# Reworking a minibinder against phospholipase D

The target is phospholipase D from Pseudomonadota.

Target sequence: MATDSEIVRFAAPWPGTAARLLEGLADLGPGTWSLEVICRAAGSGTEPGHASQILAGLAMTGLCVPTAVDDSWLCEYAPAELKRLANILDGAEHFRRMRLSPSAIEFAVTMPMSPSYLETELSAMLGRPGGYLTTSDAFARLARAAARRLVIMTPFIDAGGFRWIRRVFEAARTDCRKILVLRDSDRYAVELGVLHASWLQALRVEVCDYHLSHDTTSGRSLPIETFHAKLVVADESLAYVGSANLLSSSEGVSLETGLVVEGAPASQAARLIDAVLRVSRVL

Starting binder: SEIEELFRKAFARVAATFQFLEKNATDEILDEFYNKISNLMRAPDDYPSPEAVLEKIDEILRKFS

Computed backbone of the complex, before any changes:
Amino acid sequence: MATDSEIVRFAAPWPGTAARLLEGLADLGPGTWSLEVICRAAGSGTEPGHASQILAGLAMTGLCVPTAVDDSWLCEYAPAELKRLANILDGAEHFRRMRLSPSAIEFAVTMPMSPSYLETELSAMLGRPGGYLTTSDAFARLARAAARRLVIMTPFIDAGGFRWIRRVFEAARTDCRKILVLRDSDRYAVELGVLHASWLQALRVEVCDYHLSHDTTSGRSLPIETFHAKLVVADESLAYVGSANLLSSSEGVSLETGLVVEGAPASQAARLIDAVLRVSRVL
Amino acid sequence: SEIEELFRKAFARVAATFQFLEKNATDEILDEFYNKISNLMRAPDDYPSPEAVLEKIDEILRKFS
């Protein structure tokens, strides 16, 4: 006797069509039926080729058996049992449709500056220019998606990087909380206090430093608690994790890769950020 | 102190020059100014005194004025 799990497994390519076939078989009753008769009972729009494949798969479970007559199937299951299995398959189809995008992952790339050997080779391989989501577009998308909080965590920034950070934070909603987490913010004292102070203040950017000494009272050099992570996190719902620092080269010169993630991985990144913010020095 | 006031005045000029260059110069010129100021302020101990740092700031400002 086939289990419910076995039937779902073998019907998995087309659970909705399989459900219609089982309802049709239930309406016909136990007996030997041709594929044509089964498809007619299943309803208009039932493709005979798909139906044949589904019936062959269900035969692996023992639900039906091919006969000596071409395209004929013996099914001895009670109508009530076939209808119960059809309902399970309808549930599987509903779940499949609901789960089409539960945790989208998108690959983000900074291509080397054109012209480049890599870009030329990829275009030749694809037959068209590469269509990757760029790192810059990924960051802009996160900024636009943020409803309440946008966090940029980067260990390195140069002149072009500050222009890039400005554009990202400017793309976010005015009332969105904007946070920049730096490694060793003292390295950027003139940038933060003089060169970029005006727009950082106007956008109400909160600057944090995650670069901590654990114990310096003894006069000994101790390990610094710090980071090399490169994260952009919108709320708890969307995150970039990748190689790109906030450098001119990472925006448009050197090959960079990363992922834009949603769902559980994005929530985990946001949770990590919460902890980072709690231990960081606020400027 | 007098030295702190001199730095405050110097940084006001740096901010004004940077804003001027943002409006009126190429990114190349702006980045050159940025890098000279940023590199100086990352390693002020390479200079023999705070006054030498101020003189270097003034030199940079004159070049980009």
């Amino acid at each position: 006797m086939a289990t419910d799990s076995e039937i779902v497994r073998f019907a998995a390519p087309w659970p909705g069509t399989a459900a219609r076939l089982l309802e049709g078989l239930a309406d016909l009753g136990p007996g030997t039926w041709s594929l044509e008769v089964i498809c007619r009972a299943a309803g208009s729009g039932t493709e005979p080729g798909h139906a044949s494949q589904i019936l062959a798969g269900l035969a692996m479970t023992g639900l039906c058996v091919p006969t000596a007559v071409d395209d004929s199937w013996l099914c001895e299951y009670a109508p009530a049992e076939l209808k119960r299995l059809a309902n399970i398959l309808d549930g599987a189809e509903h779940f499949r449709r609901m789960r089409l995008s539960p945790s989208a992952i998108e690959f983000a790339v900074t291509m080397p500056m054109s012209p480049s050997y890599l870009e030329t080779e990829l275009s030749a391989m694809l037959g068209r220019p590469g269509g990757y989501l760029t790192t810059s577009d990924a960051f802009a998308r996160l900024a636009r998606a943020a409803a309440r909080r946008l966090v940029i965590m980067t260990p390195f920034i140069d002149a072009g990087g500050f222009r890039w950070i400005r554009r990202v934070f400017e793309a976010a909603r005015t009332d969105c909380r904007k946070i920049l987490v730096l490694r060793d913010s003292d390295r950027y004292a003139v940038e933060l206090g003089v060169l970029h102070a005006s727009w950082l203040q106007a956008l109400r950017v909160e600057v944090c430093d995650y670069h901590l000494s654990h114990d310096t009272t003894s006069g000994r050099s101790l390990p610094i608690e710090t980071f090399h992570a490169k994260l952009v996190v919108a709320d708890e719902s969307l995150a970039y994790v990748g190689s790109a620092n906030l450098l001119s080269s990472s925006e448009g010169v050197s090959l960079e890769t990363g992922l834009v993630v949603e769902g559980a991985p994005a929530s985990q990144a946001a949770r990590l950020i919460d902890a980072v913010l709690r231990v960081s020095r606020v400027l | 102190s007098e030295i702190e006031e001199l730095f405050r005045k110097a940084f006001a000029r740096v901010a004004a020059t940077f804003q001027f260059l943002e409006k009126n110069a190429t990114d190349e010129i702006l980045d050159e100014f940025y890098n000279k100021i940023s590199n100086l302020m990352r390693a002020p101990d390479d200079y023999p005194s705070p006054e030498a740092v101020l003189e270097k700031i003034d030199e940079i400002l004159r070049k980009f004025s």

All structures and all effects of sequence changes described here are computed predictions, not measurements.

## 1. D31S

D31S is disfavored by the calculation, so the starting design remains the incumbent. On the binder's second helix, D31 rests against target A159 and forms a salt bridge with target R163. Serine, shorter and uncharged, holds neither contact. Binder Y34 also shifts, leaving target D158 and F162 and trading its hydrogen bond to E191 for one to H196. The lost charge pair is a likely cost, though this rearrangement may contribute.

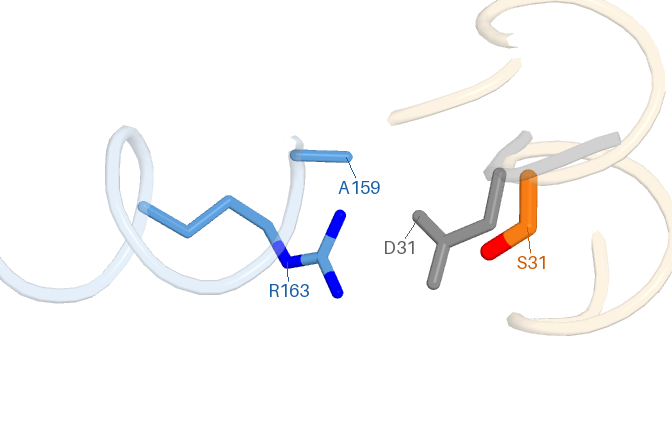
D31S is shown with the old side chain in gray, the new one in orange, and target A159 and R163 in blue. Dashes in these pictures mark polar contacts in a single prediction; the description keeps to bonds found in a majority of the models.

## 2. A15F

With A15F, computed binding goes down sharply. A15, on the binder's first helix, only grazes target V194, and with phenylalanine there the binder can no longer be placed reliably. An alanine beside a hydrophobic target residue can look like space waiting to be filled, but this one probably has too little room for a ring.

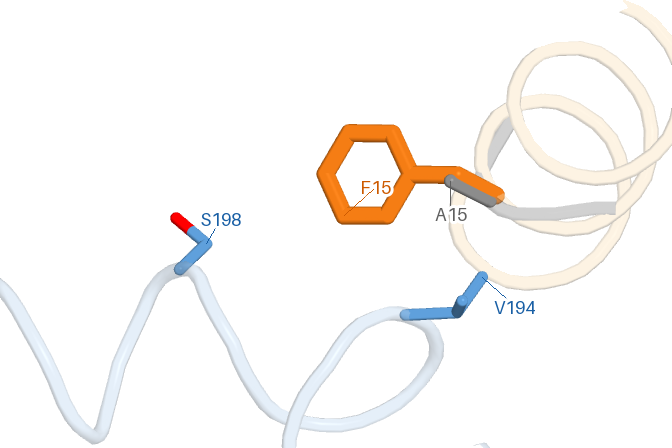
A15F is overlaid on the incumbent's pose beside target V194 and S198.

## 3. D27N+D31Q+I37M

D27N+D31Q+I37M comes out far behind in the prediction. In the incumbent's second helix, D27 brushes target R163, D31 pairs with that arginine, and I37 lies against target V190. The variant has no dependable bound structure. Neutralizing both acids near R163 is a plausible cause, but it cannot be separated from exchanging a branched isoleucine for a flexible methionine.

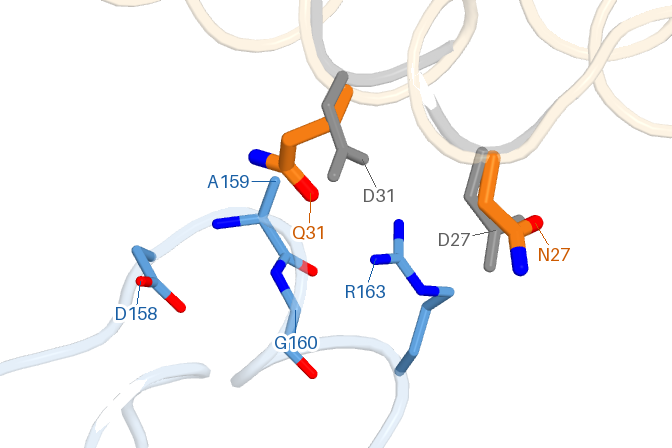
D31Q and D27N are overlaid on the incumbent's pose near target A159 and R163.

## 4. L30F+F33M+Y34M

The calculation strongly disfavors L30F+F33M+Y34M. Binder L30 and F33 only skim target R163 and L195, respectively, whereas Y34 sits among target D158, A159, F162, E191 and L195 and hydrogen bonds to E191. Methionine cannot replace that hydroxyl's bond. Still, the variant's placement is uncertain, and either of the other changes could share the blame.

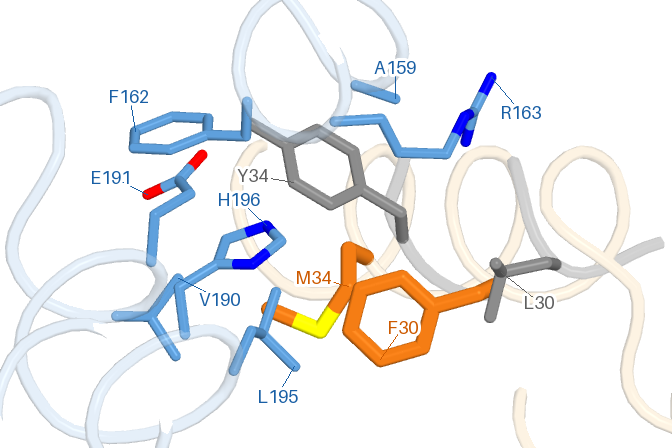
Y34M and L30F are superimposed on the incumbent's pose, with target residues including A159, R163, E191 and L195.

## 5. F18A+L30F+R42K

F18A+L30F+R42K falls far behind in the prediction, with no trustworthy docking arrangement. In the incumbent, F18 covers target L195 and H196, while R42 bonds to the backbone of target R187 and pairs with target E191. Trimming F18 to alanine removes a broad nonpolar surface, which may matter more than the exchange between two basic residues, though no change is tested alone.

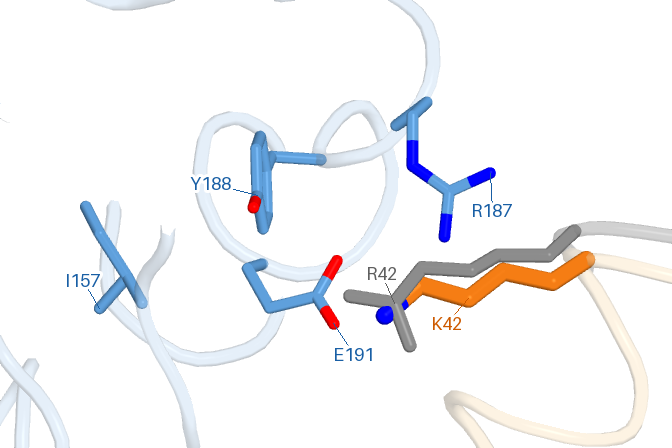
R42K is shown with target I157, R187, Y188 and E191.

## 6. F11K+Y34Q+R42K

With F11K+Y34Q+R42K, computed binding goes up sharply, and this variant becomes the incumbent. Binder Q34 keeps tyrosine's contacts with target A159, E191 and L195, gives up D158 and F162, and hydrogen bonds to H196 instead of E191. Binder K11 still leans on target V194, and K42 keeps the bond to target R187's backbone but loses the salt bridge to E191.

Elsewhere, binder D27 gains a salt bridge with target R163, while I37 leaves target V190. A slimmer polar residue at position 34 may let the second helix seat better, but the gain belongs to the three changes together.

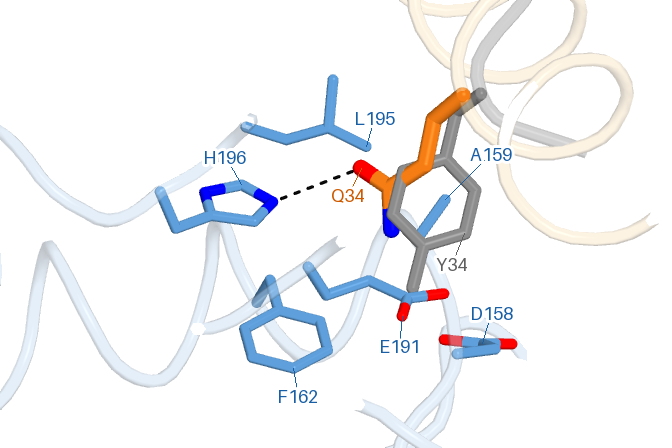
Y34Q is shown among target D158, A159, F162, E191, L195 and H196.

## 7. K11F

The reversion K11F is favored by the calculation and is carried forward. Both side chains touch target V194, but an aromatic ring is presumably a better partner for valine than a chain ending in a charge. Binder I37 also regains target V190, and K42 now lies near the like charge of target R187. Undoing one change shows that F11K was a handicap in the previous variant, whose gain came from Y34Q, R42K or both.

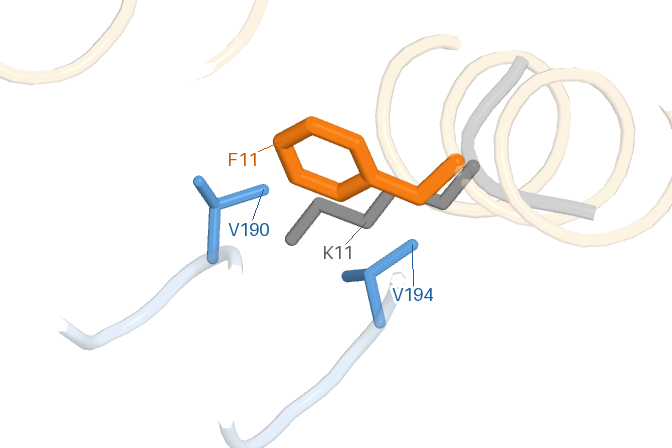
K11F is shown beside target V190 and V194.

## 8. F11L+V14W+E22Q

F11L+V14W+E22Q is heavily disfavored by the calculation. On the incumbent's first helix, F11 and V14 both meet target V194, and E22 forms a salt bridge with target R166. No reliable complex emerges for the variant. Tryptophan may overcrowd the spot that valine fills, and glutamine lacks the charge needed for the salt bridge.

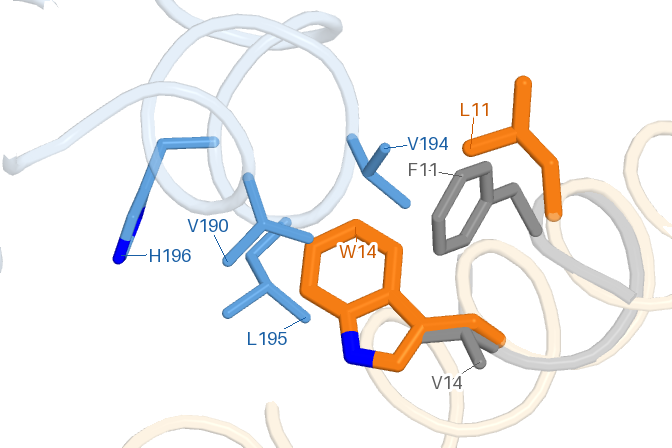
F11L and V14W are laid onto the incumbent's pose near target V190, V194, L195 and H196.

## 9. Q19R+E22L+Q34D

Computed binding drops steeply with Q19R+E22L+Q34D, and the binder's position becomes uncertain. Binder Q19 has only glancing contact with target S198, but E22L removes the acid that pairs with target R166. At position 34, aspartate is a carbon shorter than glutamine and might fail to reach target H196 while still bringing negative charge near target E191.

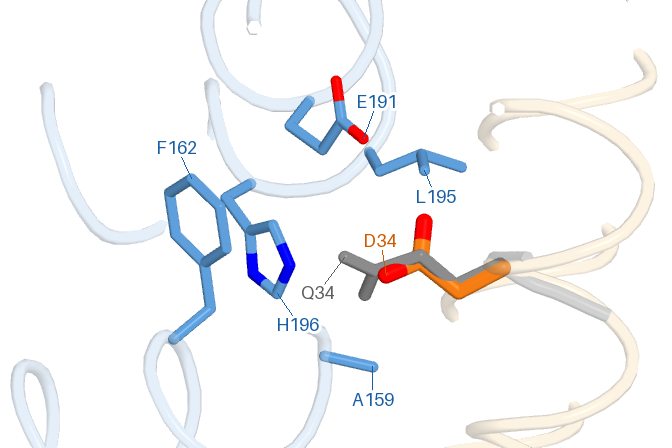
Q34D is overlaid on the incumbent's pose among target A159, F162, E191, L195 and H196.

## 10. E22R+D27E+K42M

E22R+D27E+K42M lands far behind the incumbent in the prediction, without a credible bound arrangement. The charge reversal is the clearest suspect, since it makes the binder's partner for target R166 another arginine. D27E preserves the charge facing target R163, and K42M removes a positive charge near target R187, but their individual effects are hidden.

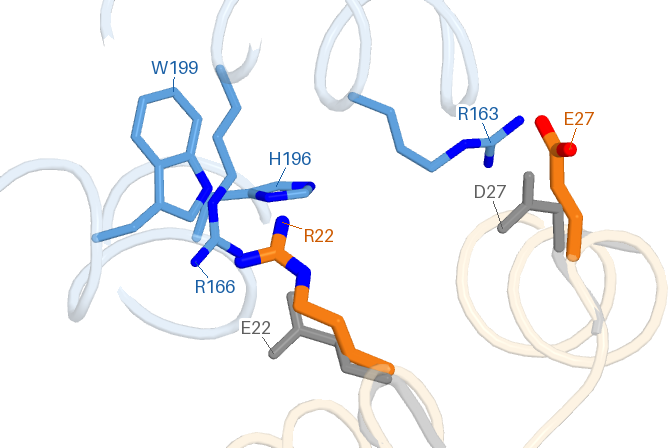
E22R and D27E are superimposed on the incumbent's pose with target R163, R166, H196 and W199.

## 11. L30S+Q34E+P44A

L30S+Q34E+P44A comes out ahead in the prediction and takes over as the incumbent. Binder E34, with the same reach as glutamine, retains target A159 and L195 and now lies against H196 as well as hydrogen bonding to it. It also puts a negative charge close to target E191, a drawback the variant evidently tolerates.

Binder position 30 only grazes target R163 before and after, and position 44 makes no lasting target contact. Replacing proline could ease the local helix backbone, but the contacts do not settle which change helps.

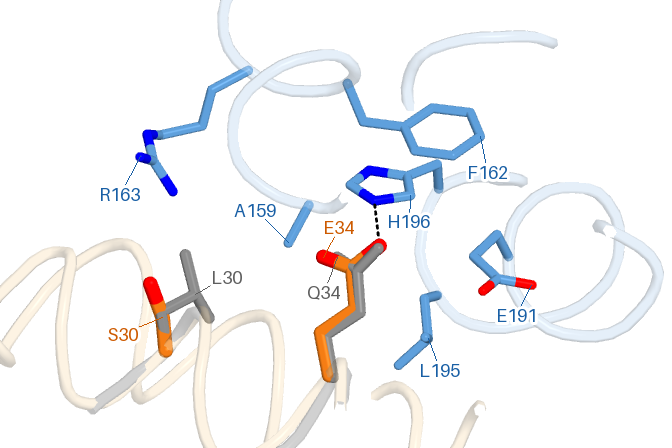
Q34E and L30S are shown with target residues including A159, R163, E191 and H196.

## 12. F18M+D27E+K42R

With F18M+D27E+K42R, computed binding goes down. Binder M18 keeps target L195 but loses the ring's contact with H196, while E27 maintains the salt bridge to target R163. Binder R42 recovers its bonds to target E191 and the R187 backbone, and F33 settles against target L195. Added contacts therefore need not improve a prediction, and losing the aromatic ring may outweigh them here.

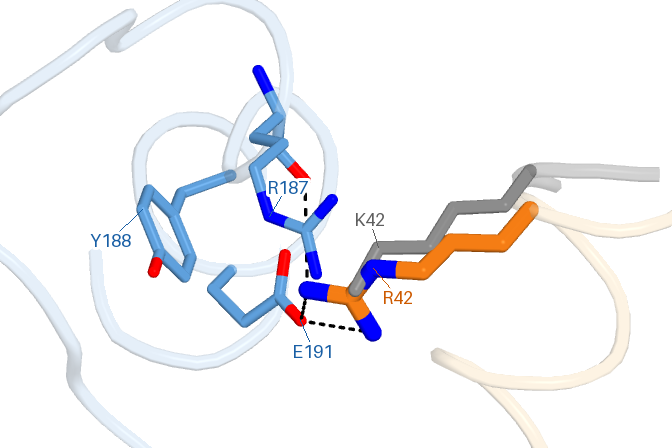
K42R is shown beside target R187, Y188 and E191.

## 13. F11W+F18Y+E22H

The calculation disfavors F11W+F18Y+E22H by a wide margin. The binder's aromatic contacts survive, with W11 reaching target V190 as well as V194, and Y18 still covering target L195 and H196. Binder H22, however, hardly reaches target R166. The broken salt bridge is the most visible loss, although tryptophan's bulk or tyrosine's hydroxyl could also carry a cost.

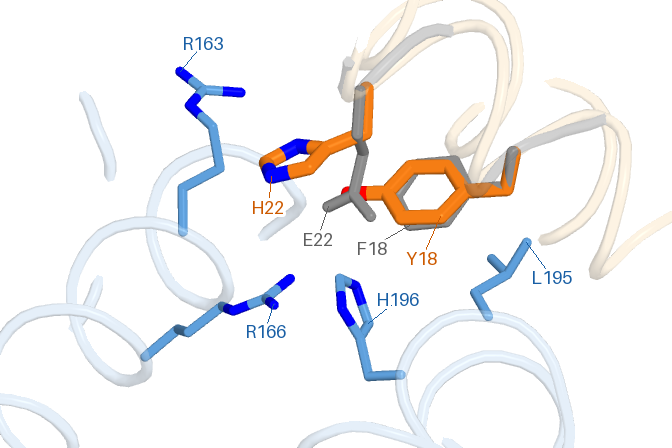
F18Y and E22H are shown with target R163, R166, L195 and H196.

## 14. Q19L+D27F+K42Y

Q19L+D27F+K42Y comes out far behind in the prediction and cannot be docked with confidence. All three changes make the binder's surface more hydrophobic. D27F removes a salt bridge to target R163, and K42Y puts a ring where lysine neighbors target R187. Such side chains may be a poor match for these charged parts of the site.

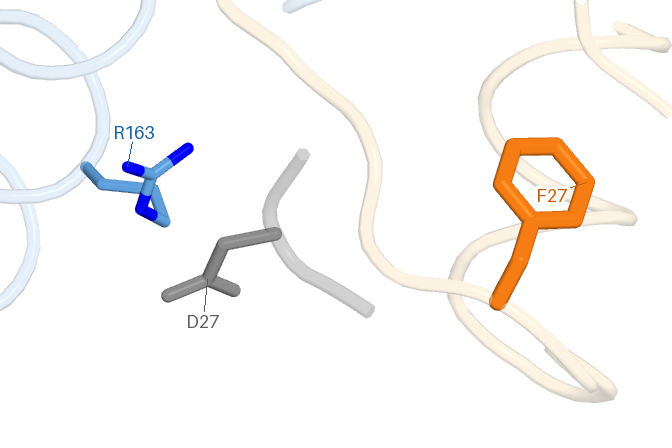
D27F is laid onto the incumbent's pose next to target R163.

## 15. F18Y+E22Y+D27V

Computed binding goes far down with F18Y+E22Y+D27V, leaving no well-defined complex. The variant removes the binder's acid facing target R166 and one of those facing target R163, and adds a hydroxyl to the ring over target L195 and H196. Lost charge pairing is a reasonable explanation, although F18Y may contribute.

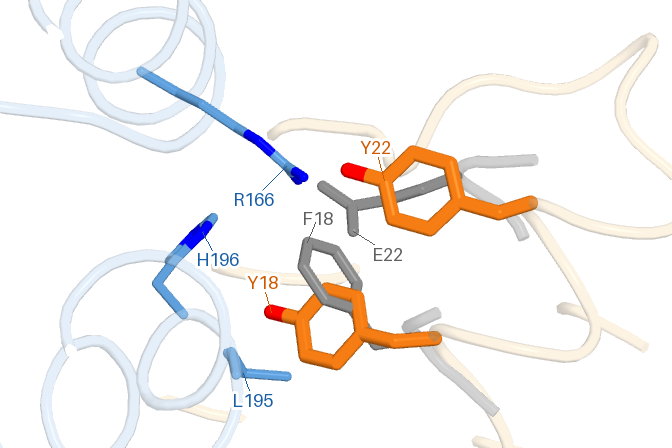
F18Y and E22Y are overlaid on the incumbent's pose near target R166, L195 and H196.

## 16. F11I+E22K+D31V

F11I+E22K+D31V is strongly disfavored by the calculation, and its binding geometry is unresolved. Judging from the incumbent, isoleucine offers less surface to target V194, lysine sets a positive charge against target R166, and valine cannot form aspartate's salt bridge with target R163. Any of these could account for the decline.

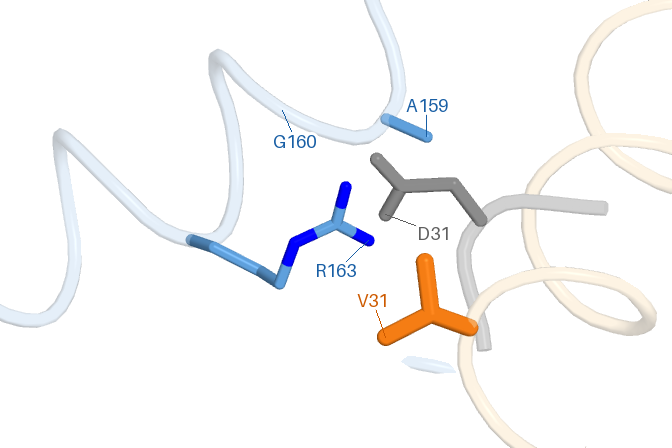
D31V is shown with target A159, G160 and R163.

## What the predictions favor

The best design is variant 11, which carries L30S+Y34E+R42K+P44A relative to the start and comes out far ahead of it, with a confidently predicted interface.

Final binder: SEIEELFRKAFARVAATFQFLEKNATDEISDEFENKISNLMKAADDYPSPEAVLEKIDEILRKFS

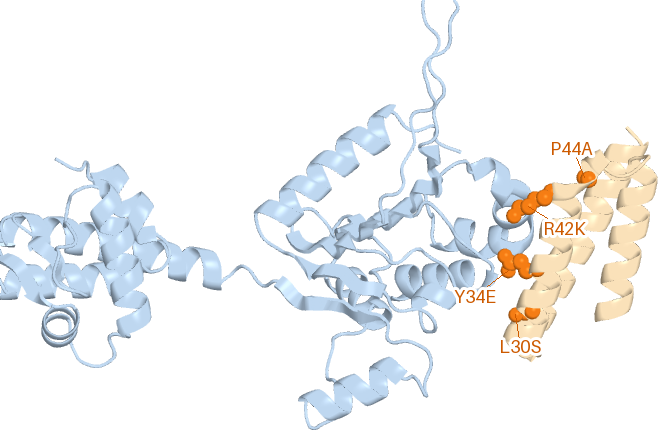
The final complex is shown with the target in pale blue, the binder in pale orange, and side chains that differ from the start as orange spheres.

The predictions favor a nonpolar patch bordered by acids. Binder F11 and V14 meet target V194, F18 covers target L195 and H196, and I37 and M41 rest on target V190. Single changes support phenylalanine over lysine at position 11 and alanine over phenylalanine at position 15.

Along the border, binder E22 pairs with target R166, while D27 and D31 pair with target R163. Every variant that removes one of these acids falls behind, though only D31 is tested alone. Binder S38 adds a hydrogen bond to target E191.

At binder position 34, the favored designs carry glutamine or glutamate, slender polar side chains that reach target H196. They also carry lysine at position 42, although neither choice is isolated from accompanying changes.

The calculations argue against bulk at binder position 15 and, less directly, against tryptophan at 14, losing the ring at 18, and neutral or positive replacements for the acids facing target R163 and R166.